# Side-chain variants of a minibinder against an ArpU family transcriptional regulator

The starting design is an 88-residue minibinder that lays its first helix across loops and helices of an ArpU family transcriptional regulator, while its second helix covers a loop near the target's N-terminus. All structures and binding effects described here are computed, and none has been measured.

Target sequence: MLEGASLIFLDTMIDEKKTIAITKRYLKQYPRLKTIARTTTTLQSNWNVSDKVKSGTTRNTQEDRLLNTIAVSQEVEEIERAISNLDKLYSDILTEKYIKRQKADYGIYQDMNMSESGFYKTLQTALLDFACIFKNGELLQYKDEQA

Starting binder sequence: GFEERKQAMKDKLRELYRGMWIQRFLIRRNKRKLALQQAKLAADGGDEDAKQEIKNIKQRLAEIRASLADYEAKFAKLEAAFVAFLAQ

Predicted structure:
């Protein structure tokens, strides 16, 4: 059944494992994104305090750097908003693992009174839920097209 | 051409399936929220905040289910059209 007619539609389906993997990779970038976002705030403050733009500096490069870090700051806000919109357990797990990053996984699930297997199952669900919420599902991955 | 039309229909099918996936997630999330509020009300029958939130969640679920039905109908219609397109 699926091998015949359904192969036409295999690549319209969502790949949960791929989605989880991509979402993990994306959320691991949060600390770098947050650092860039803090730099944006500093650059904006320095720009406002200094009324001079060095004429010897390529103005496009400085403007591009500022605009890029503003976009990253907006991205950080989107990540934080999506996490805050999850059910509390999922929000707490993702915050501890990817935002705060002060505990290894053992410390997280021990403090939450969860088994190891229960924690990782819950983490997978939290990552899928995040992928559904974040930017209207932009992290959701389709299955590969069959040749 | 044929390949352009085929790809356009596939892209739309993907968009519709993704929409269905998100609506199904929203249903599961709101059913969990409903169960939590119902448990609060069972523990305290005078919890007016829980009563109001239950009403709000039920209304949201009705809206999400209607949206899911719309996605499913559009997907089924385009699926049939795509099969017919490939058969010519």
């Amino acid at each position: 059944m699926l091998e015949g007619a359904s192969l036409i539609f295999l690549d319209t389906m969502i790949d949960e494992k791929k989605t989880i993997a991509i979402t993990k990779r994306y959320l691991k970038q949060y600390p770098r994104l947050k650092t860039i976002a803090r730099t944006t705030t500093t650059l904006q403050s320095n720009w406002n305090v200094s009324d001079k733009v060095k004429s010897g500096t390529t103005r496009n490069t400085q403007e591009d750097r500022l605009l890029n870090t503003i976009a990253v700051s907006q991205e950080v806000e989107e990540i934080e908003r999506a996490i805050s919109n999850l059910d509390k357990l999922y929000s707490d797990i993702l915050t501890e693992k990817y935002i705060k990053r002060q505990k290894a996984d053992y410390g997280i699930y021990q403090d939450m009174n969860m088994s190891e297997s229960g924690f990782y199952k819950t983490l997978q669900t939290a990552l899928l839920d995040f992928a559904c919420i974040f930017k209207n599902g932009e992290l959701l991955q389709y299955k590969d097209e069959q040749a | 051409g044929f390949e352009e039309r085929k790809q356009a229909m596939k892209d739309k099918l993907r968009e519709l399936y993704r929409g269905m996936w998100i609506q199904r997630f929203l249903i599961r999330r709101n059913k969990r929220k409903l169960a939590l509020q119902q448990a609060k009300l069972a523990a305290d029958g005078g919890d007016e905040d829980a009563k109001q939130e239950i009403k709000n969640i039920k209304q949201r679920l009705a809206e999400i289910r209607a949206s899911l039905a719309d996605y499913e109908a559009k997907f089924a219609k385009l699926e049939a059209a795509f099969v017919a397109f490939l058969a010519q």

In the middle of helix 1, binder Tyr17, Trp21, Ile22 and Phe25 meet a largely nonpolar surface that includes target Ile14, Cys132, Ile133 and Leu140. Basic binder residues on either side pair with target Asp11, Asp87 and Asp129. Each trial modifies the baseline, meaning the best design so far.

Trial 1. Binder Arg29, which hydrogen-bonds to the backbone of target Asn85 and forms a salt bridge with Asp87, becomes glutamine. Arg29→Gln yields a much tighter predicted binder and becomes the baseline. Glutamine keeps the hydrogen bond without the salt bridge, and binder Lys10 gains packing against target Asp11. The site may prefer a neutral, mid-length hydrogen-bond donor.

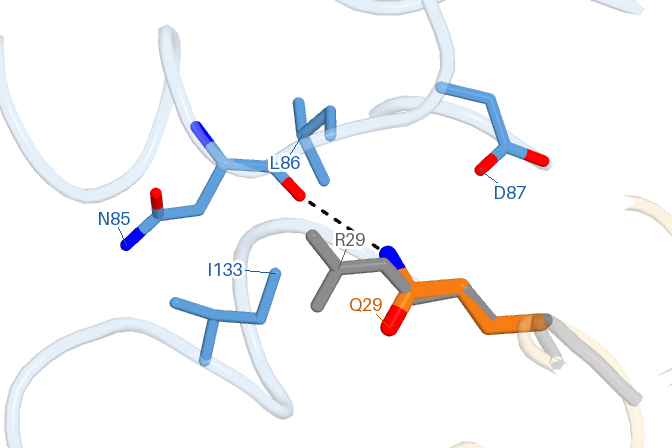
Arg29→Gln, with the old side chain in gray, the new one in orange, and target Asn85, Leu86, Asp87 and Ile133 in blue. Each close-up shows one of several predicted models, with close polar atoms joined by dashes; the text counts only contacts that most of the models share.

Trial 2. Arg32→Glu reverses the charge of a binder residue that pairs with target Asp87 and Asp129. Against the baseline, predicted binding is much weaker. The variant cannot be placed reliably on the target, plausibly because both aspartates repel the new carboxylate.

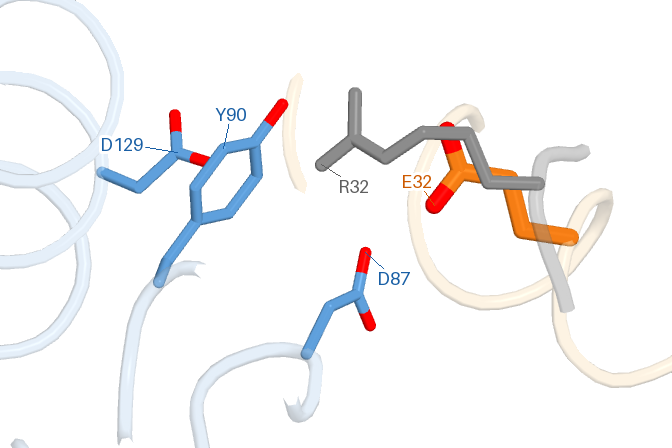
Arg32→Glu beside target Asp87, Tyr90 and Asp129.

Trial 3. Lys33→Glu alters a binder residue that only grazes target Asp87. This variant is expected to bind far less tightly than the baseline. The glutamate makes no lasting contact, so the cost probably reflects longer-range repulsion from the acidic patch.

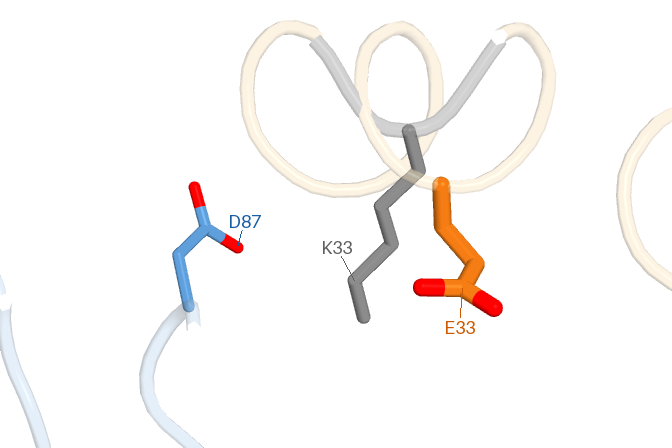
Lys33→Glu near target Asp87.

Trial 4. Binder Arg14, which lies against target Thr12 and Tyr142 and hydrogen-bonds to the Asp11 backbone, becomes lysine. Arg14→Lys yields a much looser predicted binder. Lysine keeps the packing and main-chain bond to target Tyr142 and pairs with Glu145, but loses Asp11 and Thr12. Arginine's broad guanidinium group seems to link two target segments in a way that a single amine cannot.

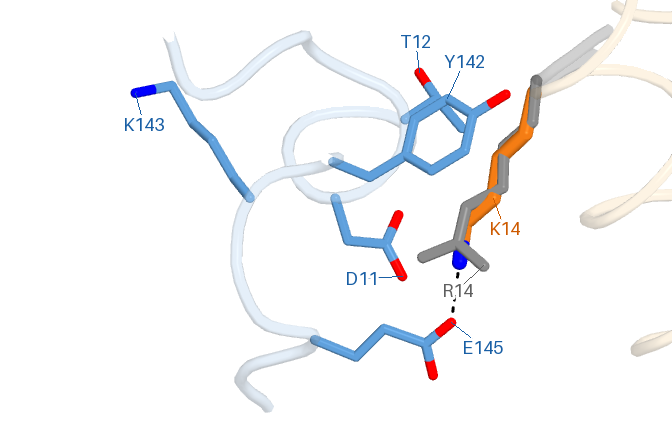
Arg14→Lys among target Asp11, Thr12, Tyr142 and Glu145.

Trial 5. Glu79→Val changes a residue on binder helix 2 that rests on target Phe9. Relative to the baseline, modelled binding is about equivalent, and the swap is not kept. Valine touches the same ring, suggesting that a more hydrophobic side chain alone adds little here.

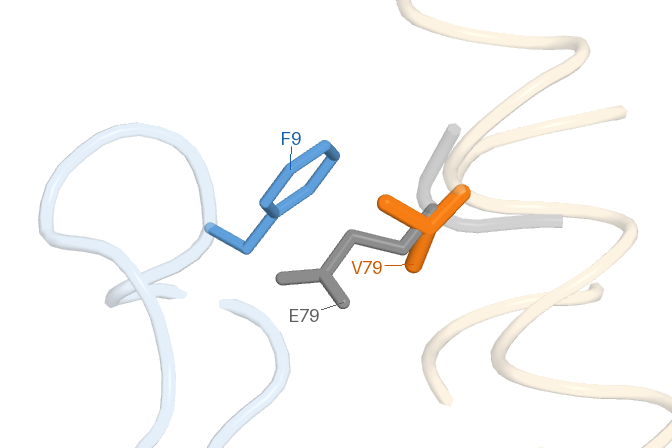
Glu79→Val next to target Phe9.

Trial 6. Phe25→Leu and Phe82→Tyr are made together. Binder Phe25 covers target Asp129, Cys132 and Ile133, while binder Phe82 covers target Ile8 and Phe9. The variant is predicted to bind far less tightly than the baseline. No dependable binding geometry emerges. Lost packing at 25 or an ill-placed hydroxyl at 82 could be responsible.

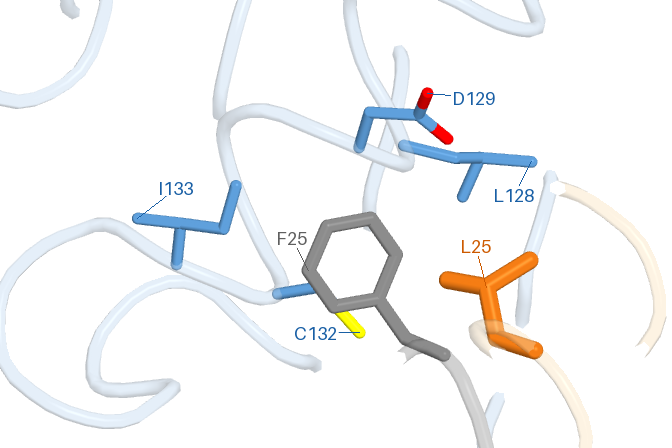
Phe25→Leu with target Leu128, Asp129, Cys132 and Ile133.

Trial 7. Lys10→Arg is combined with Asn30→Glu. Binder Lys10 lies against target Asp11 and pairs with it and Glu145, whereas binder Asn30 has no stable partner. The swaps yield a much looser predicted binder. Arginine keeps both salt bridges but not the packing, and Glu30 remains unengaged. These small changes do not explain the loss or assign it to either swap.

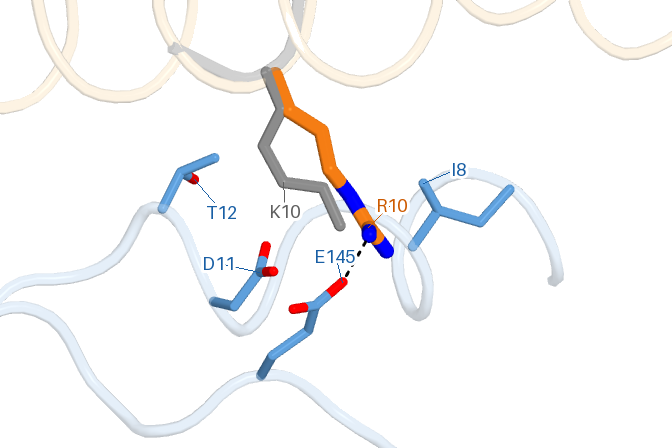
Lys10→Arg with target Asp11, Thr12 and Glu145.

Trial 8. Glu79→Asn revisits the binder position resting on target Phe9. Compared with the baseline, predicted binding is stronger, and the swap is carried forward. Asparagine hydrogen-bonds to the backbone of target Leu7. Binder Phe75 and Leu86 gain contact with target Ile8 and Phe9 respectively, while binder Leu13 leaves Phe9. Since valine also removes the charge without benefit, the new bond and repacking are the likelier cause.

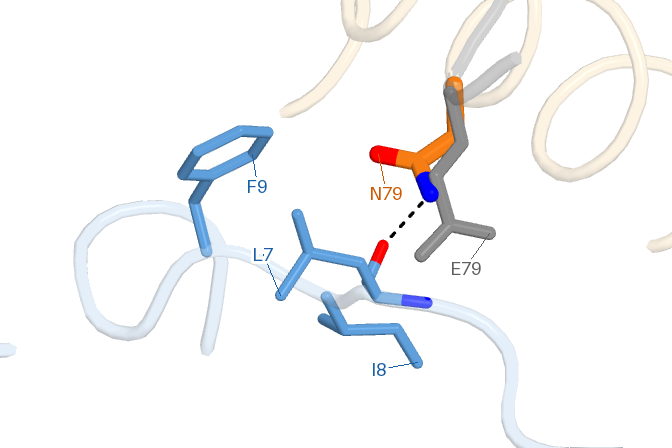
Glu79→Asn alongside target Leu7, Ile8 and Phe9.

Trial 9. Ile22→Phe enlarges a binder residue that sits against target Leu140. The variant is computed to bind far less tightly than the baseline. The ring contacts target Cys132 and Ile133 instead, which suggests that a compact aliphatic fit at Leu140 is worth more than added bulk.

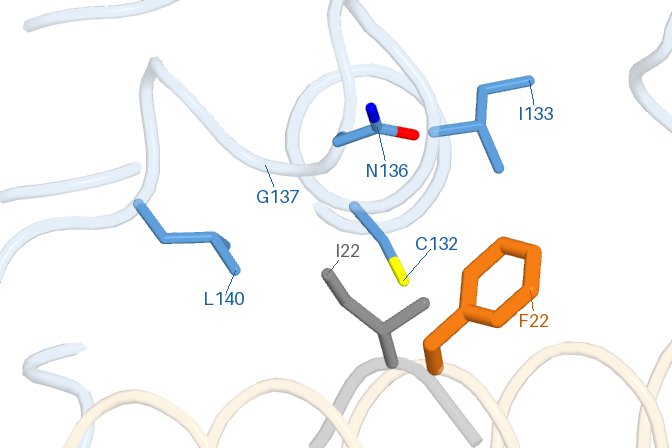
Ile22→Phe among target Cys132, Ile133 and Leu140.

Trial 10. Glu15→Arg alters a binder residue that brushes target Tyr142, and Phe25→Trp enlarges the ring over target Asp129, Cys132 and Ile133. Together they yield a much looser predicted binder. Arg15 stays peripheral, while Trp25 leaves Ile133, reaches target Thr125 and Leu128, and hydrogen-bonds to Asp129. The binder shifts, its Gln29 and Arg32 losing their links to target Asn85 and Asp129. The larger ring may displace the helix, although neither swap is tested alone.

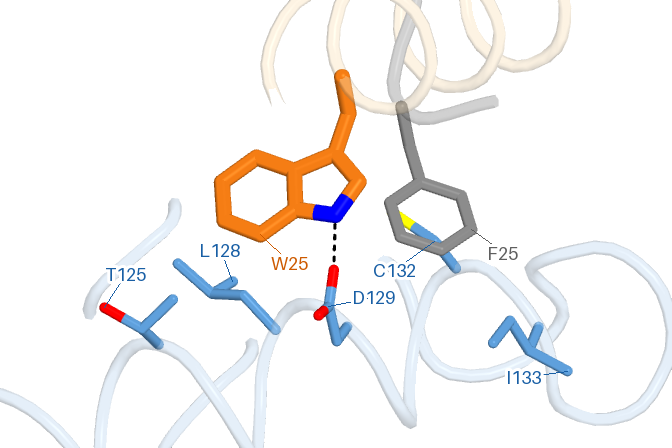
Phe25→Trp with target Thr125, Leu128, Asp129, Cys132 and Ile133.

Trial 11. Gln29→Phe replaces the binder amide bonded to the backbone of target Asn85. Against the baseline, expected binding is much weaker. The ring lies on target Asn85 and Ile133, but this packing apparently cannot substitute for the hydrogen bond.

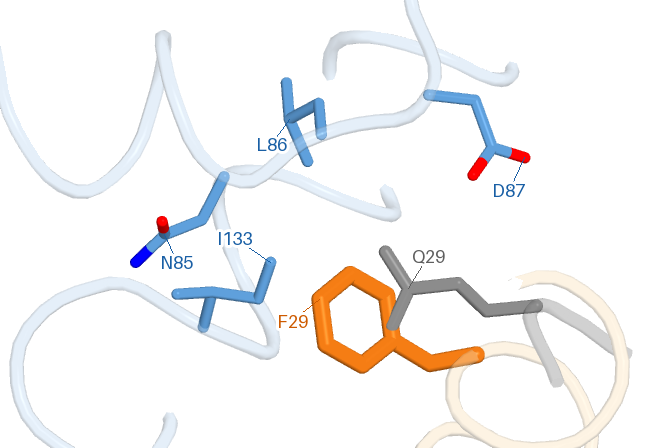
Gln29→Phe beside target Asn85, Asp87 and Ile133.

Trial 12. Arg18→Lys accompanies Trp21→Tyr. Binder Arg18 bonds to the backbone of target Asn136 and touches Gly137 and Leu140, while binder Trp21 contacts target Ile14, Glu16 and Leu140. The variant is predicted to bind more tightly and becomes the baseline. Lys18 bonds to the Gly137 backbone and retains Leu140. Tyr21 keeps its predecessor's partners, adds target Cys132 and hydrogen-bonds to Glu16. Either swap, or both, may improve the polar fit.

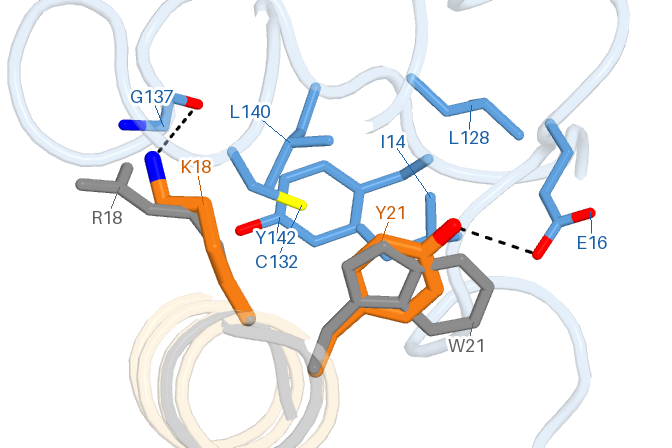
Trp21→Tyr and Arg18→Lys with target Ile14, Glu16, Cys132, Gly137 and Leu140.

Trial 13. Glu72→Asp shortens a residue on binder helix 2 with no persistent target contact. It yields a binder of about equal predicted affinity, and the baseline stands. Aspartate is likewise unengaged, which probably explains the tolerance. Binder Lys10 loses its salt bridge to target Glu145 at no evident cost.

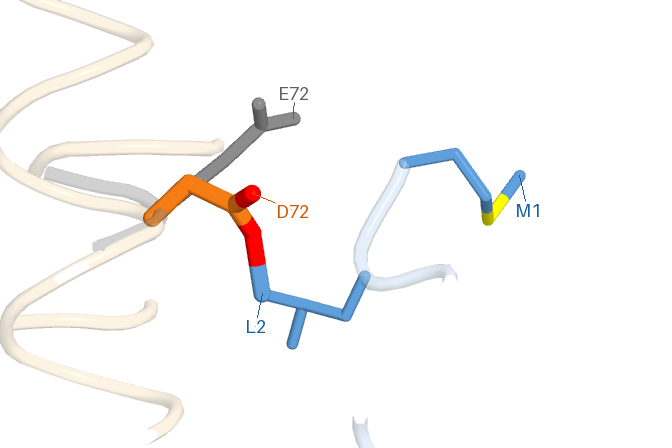
Glu72→Asp with target Met1 and Leu2.

Trial 14. Lys10→His replaces the binder's charged partner for target Asp11 and Glu145. Relative to the baseline, computed binding is about the same, and lysine is retained. Histidine lies against Asp11 and hydrogen-bonds to it, while binder Val83 picks up target Leu7. Close polar contact with Asp11 may serve as well as the salt bridges.

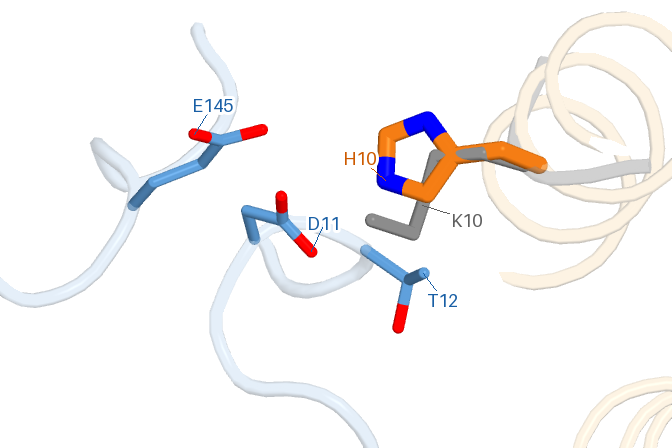
Lys10→His near target Asp11, Thr12 and Glu145.

Trial 15. Gln29→Thr shortens the binder side chain that reaches the backbone of target Asn85. The variant is expected to bind less tightly than the baseline. Threonine merely skims target Asp87 and seems too short to make the bond. A new salt bridge from binder Arg28 to target Asp129 does not make up the difference.

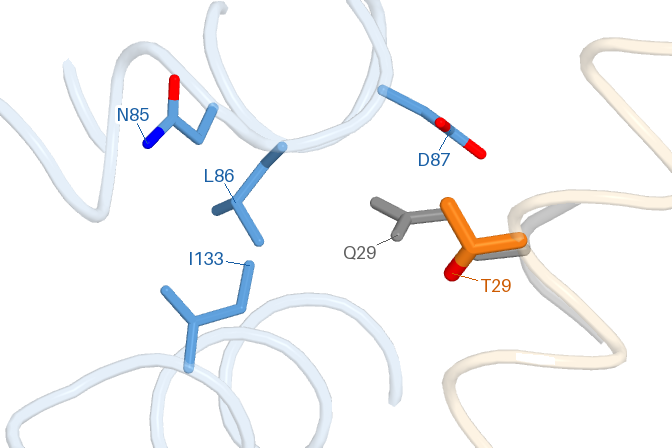
Gln29→Thr beside target Asn85, Leu86 and Asp87.

Trial 16. Tyr21→Phe removes the binder hydroxyl that bonds to target Glu16. The swap yields a binder predicted to roughly match the baseline and is not adopted. The ring keeps its packing and adds target Leu128, while binder Arg28 again pairs with target Asp129. The six-membered ring thus appears to matter more than its hydroxyl.

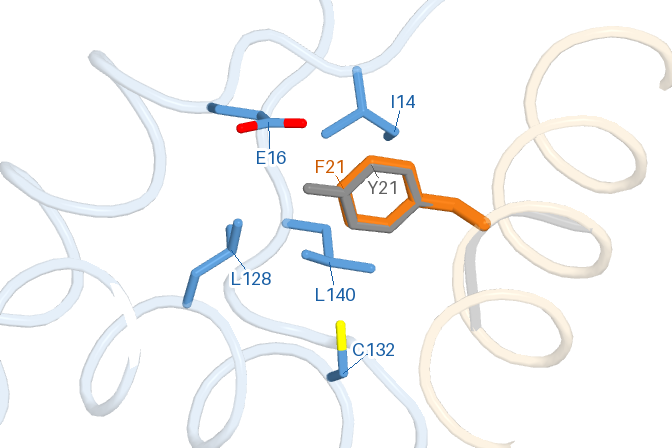
Tyr21→Phe among target Ile14, Glu16, Leu128, Cys132 and Leu140.

Trial 17. Ile22→Trp places an indole where the binder meets target Leu140. Compared with the baseline, modelled binding is much weaker. Like phenylalanine, tryptophan trades Leu140 for target Cys132 and Ile133. Polar contacts rearrange and binder Gln29 loses its bond to target Asn85, consistent with crowding by a large ring.

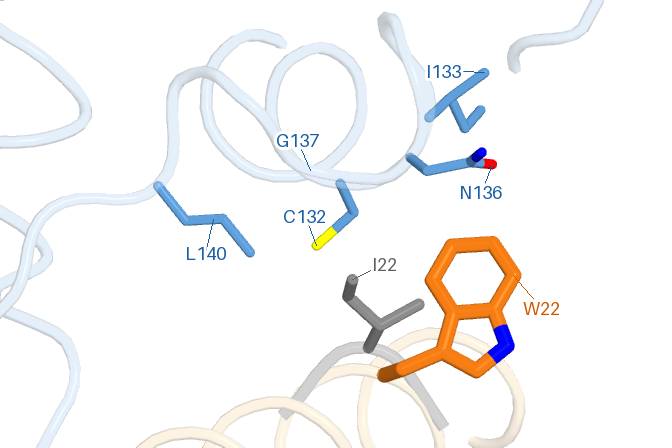
Ile22→Trp with target Cys132, Ile133, Asn136 and Leu140.

Trial 18. Phe25→Tyr adds a hydroxyl to the binder ring covering target Asp129, Cys132 and Ile133. This variant is predicted to bind less tightly than the baseline. The contacts are unchanged and offer no explanation, though partly burying an unpaired hydroxyl could carry a cost.

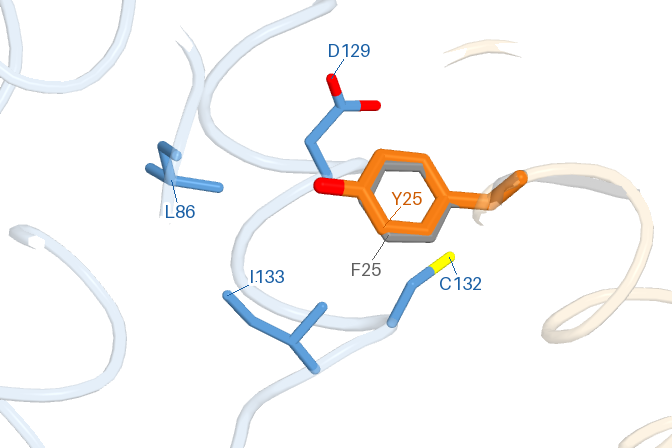
Phe25→Tyr with target Leu86, Asp129, Cys132 and Ile133.

The best design overall is that of trial 12, which carries Arg18→Lys, Trp21→Tyr, Arg29→Gln and Glu79→Asn. Its interface is modelled with confidence, and its predicted binding is far stronger than that of the starting design.

Final binder sequence: GFEERKQAMKDKLRELYKGMYIQRFLIRQNKRKLALQQAKLAADGGDEDAKQEIKNIKQRLAEIRASLADYEAKFAKLNAAFVAFLAQ

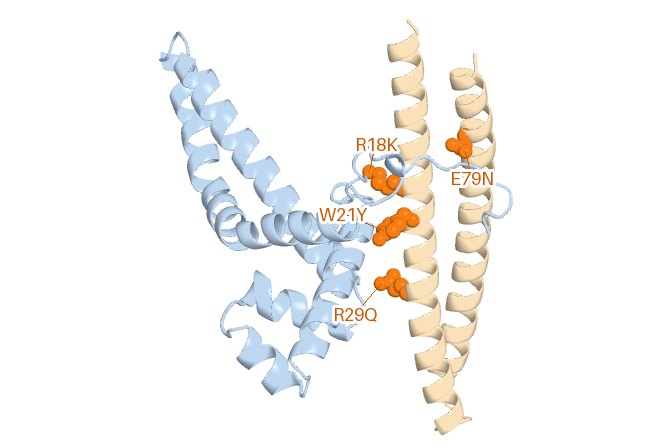
The final complex, with the target in pale blue, the binder in pale orange and side chains that differ from the start as orange spheres.

The predictions favor a binder whose first helix carries the interface through a closely sized nonpolar centre: tyrosine or phenylalanine at 21, isoleucine at 22 and phenylalanine at 25, alongside the unvaried Tyr17. Around it, they favor side chains that hydrogen-bond to the target's backbone, namely Arg14, Gln29, Lys18 (tested only together with Tyr21) and, on helix 2, Asn79, although its bond is not among the final model's main contacts. Binder position 32 is best kept as arginine facing target Asp87 and Asp129, while position 10 accepts lysine or histidine against target Asp11. The changes to avoid, by these predictions, are acidic residues at 32 or 33, aromatic rings at 22, lysine at 14, departures from phenylalanine at 25, and a long charged, short or aromatic side chain at 29.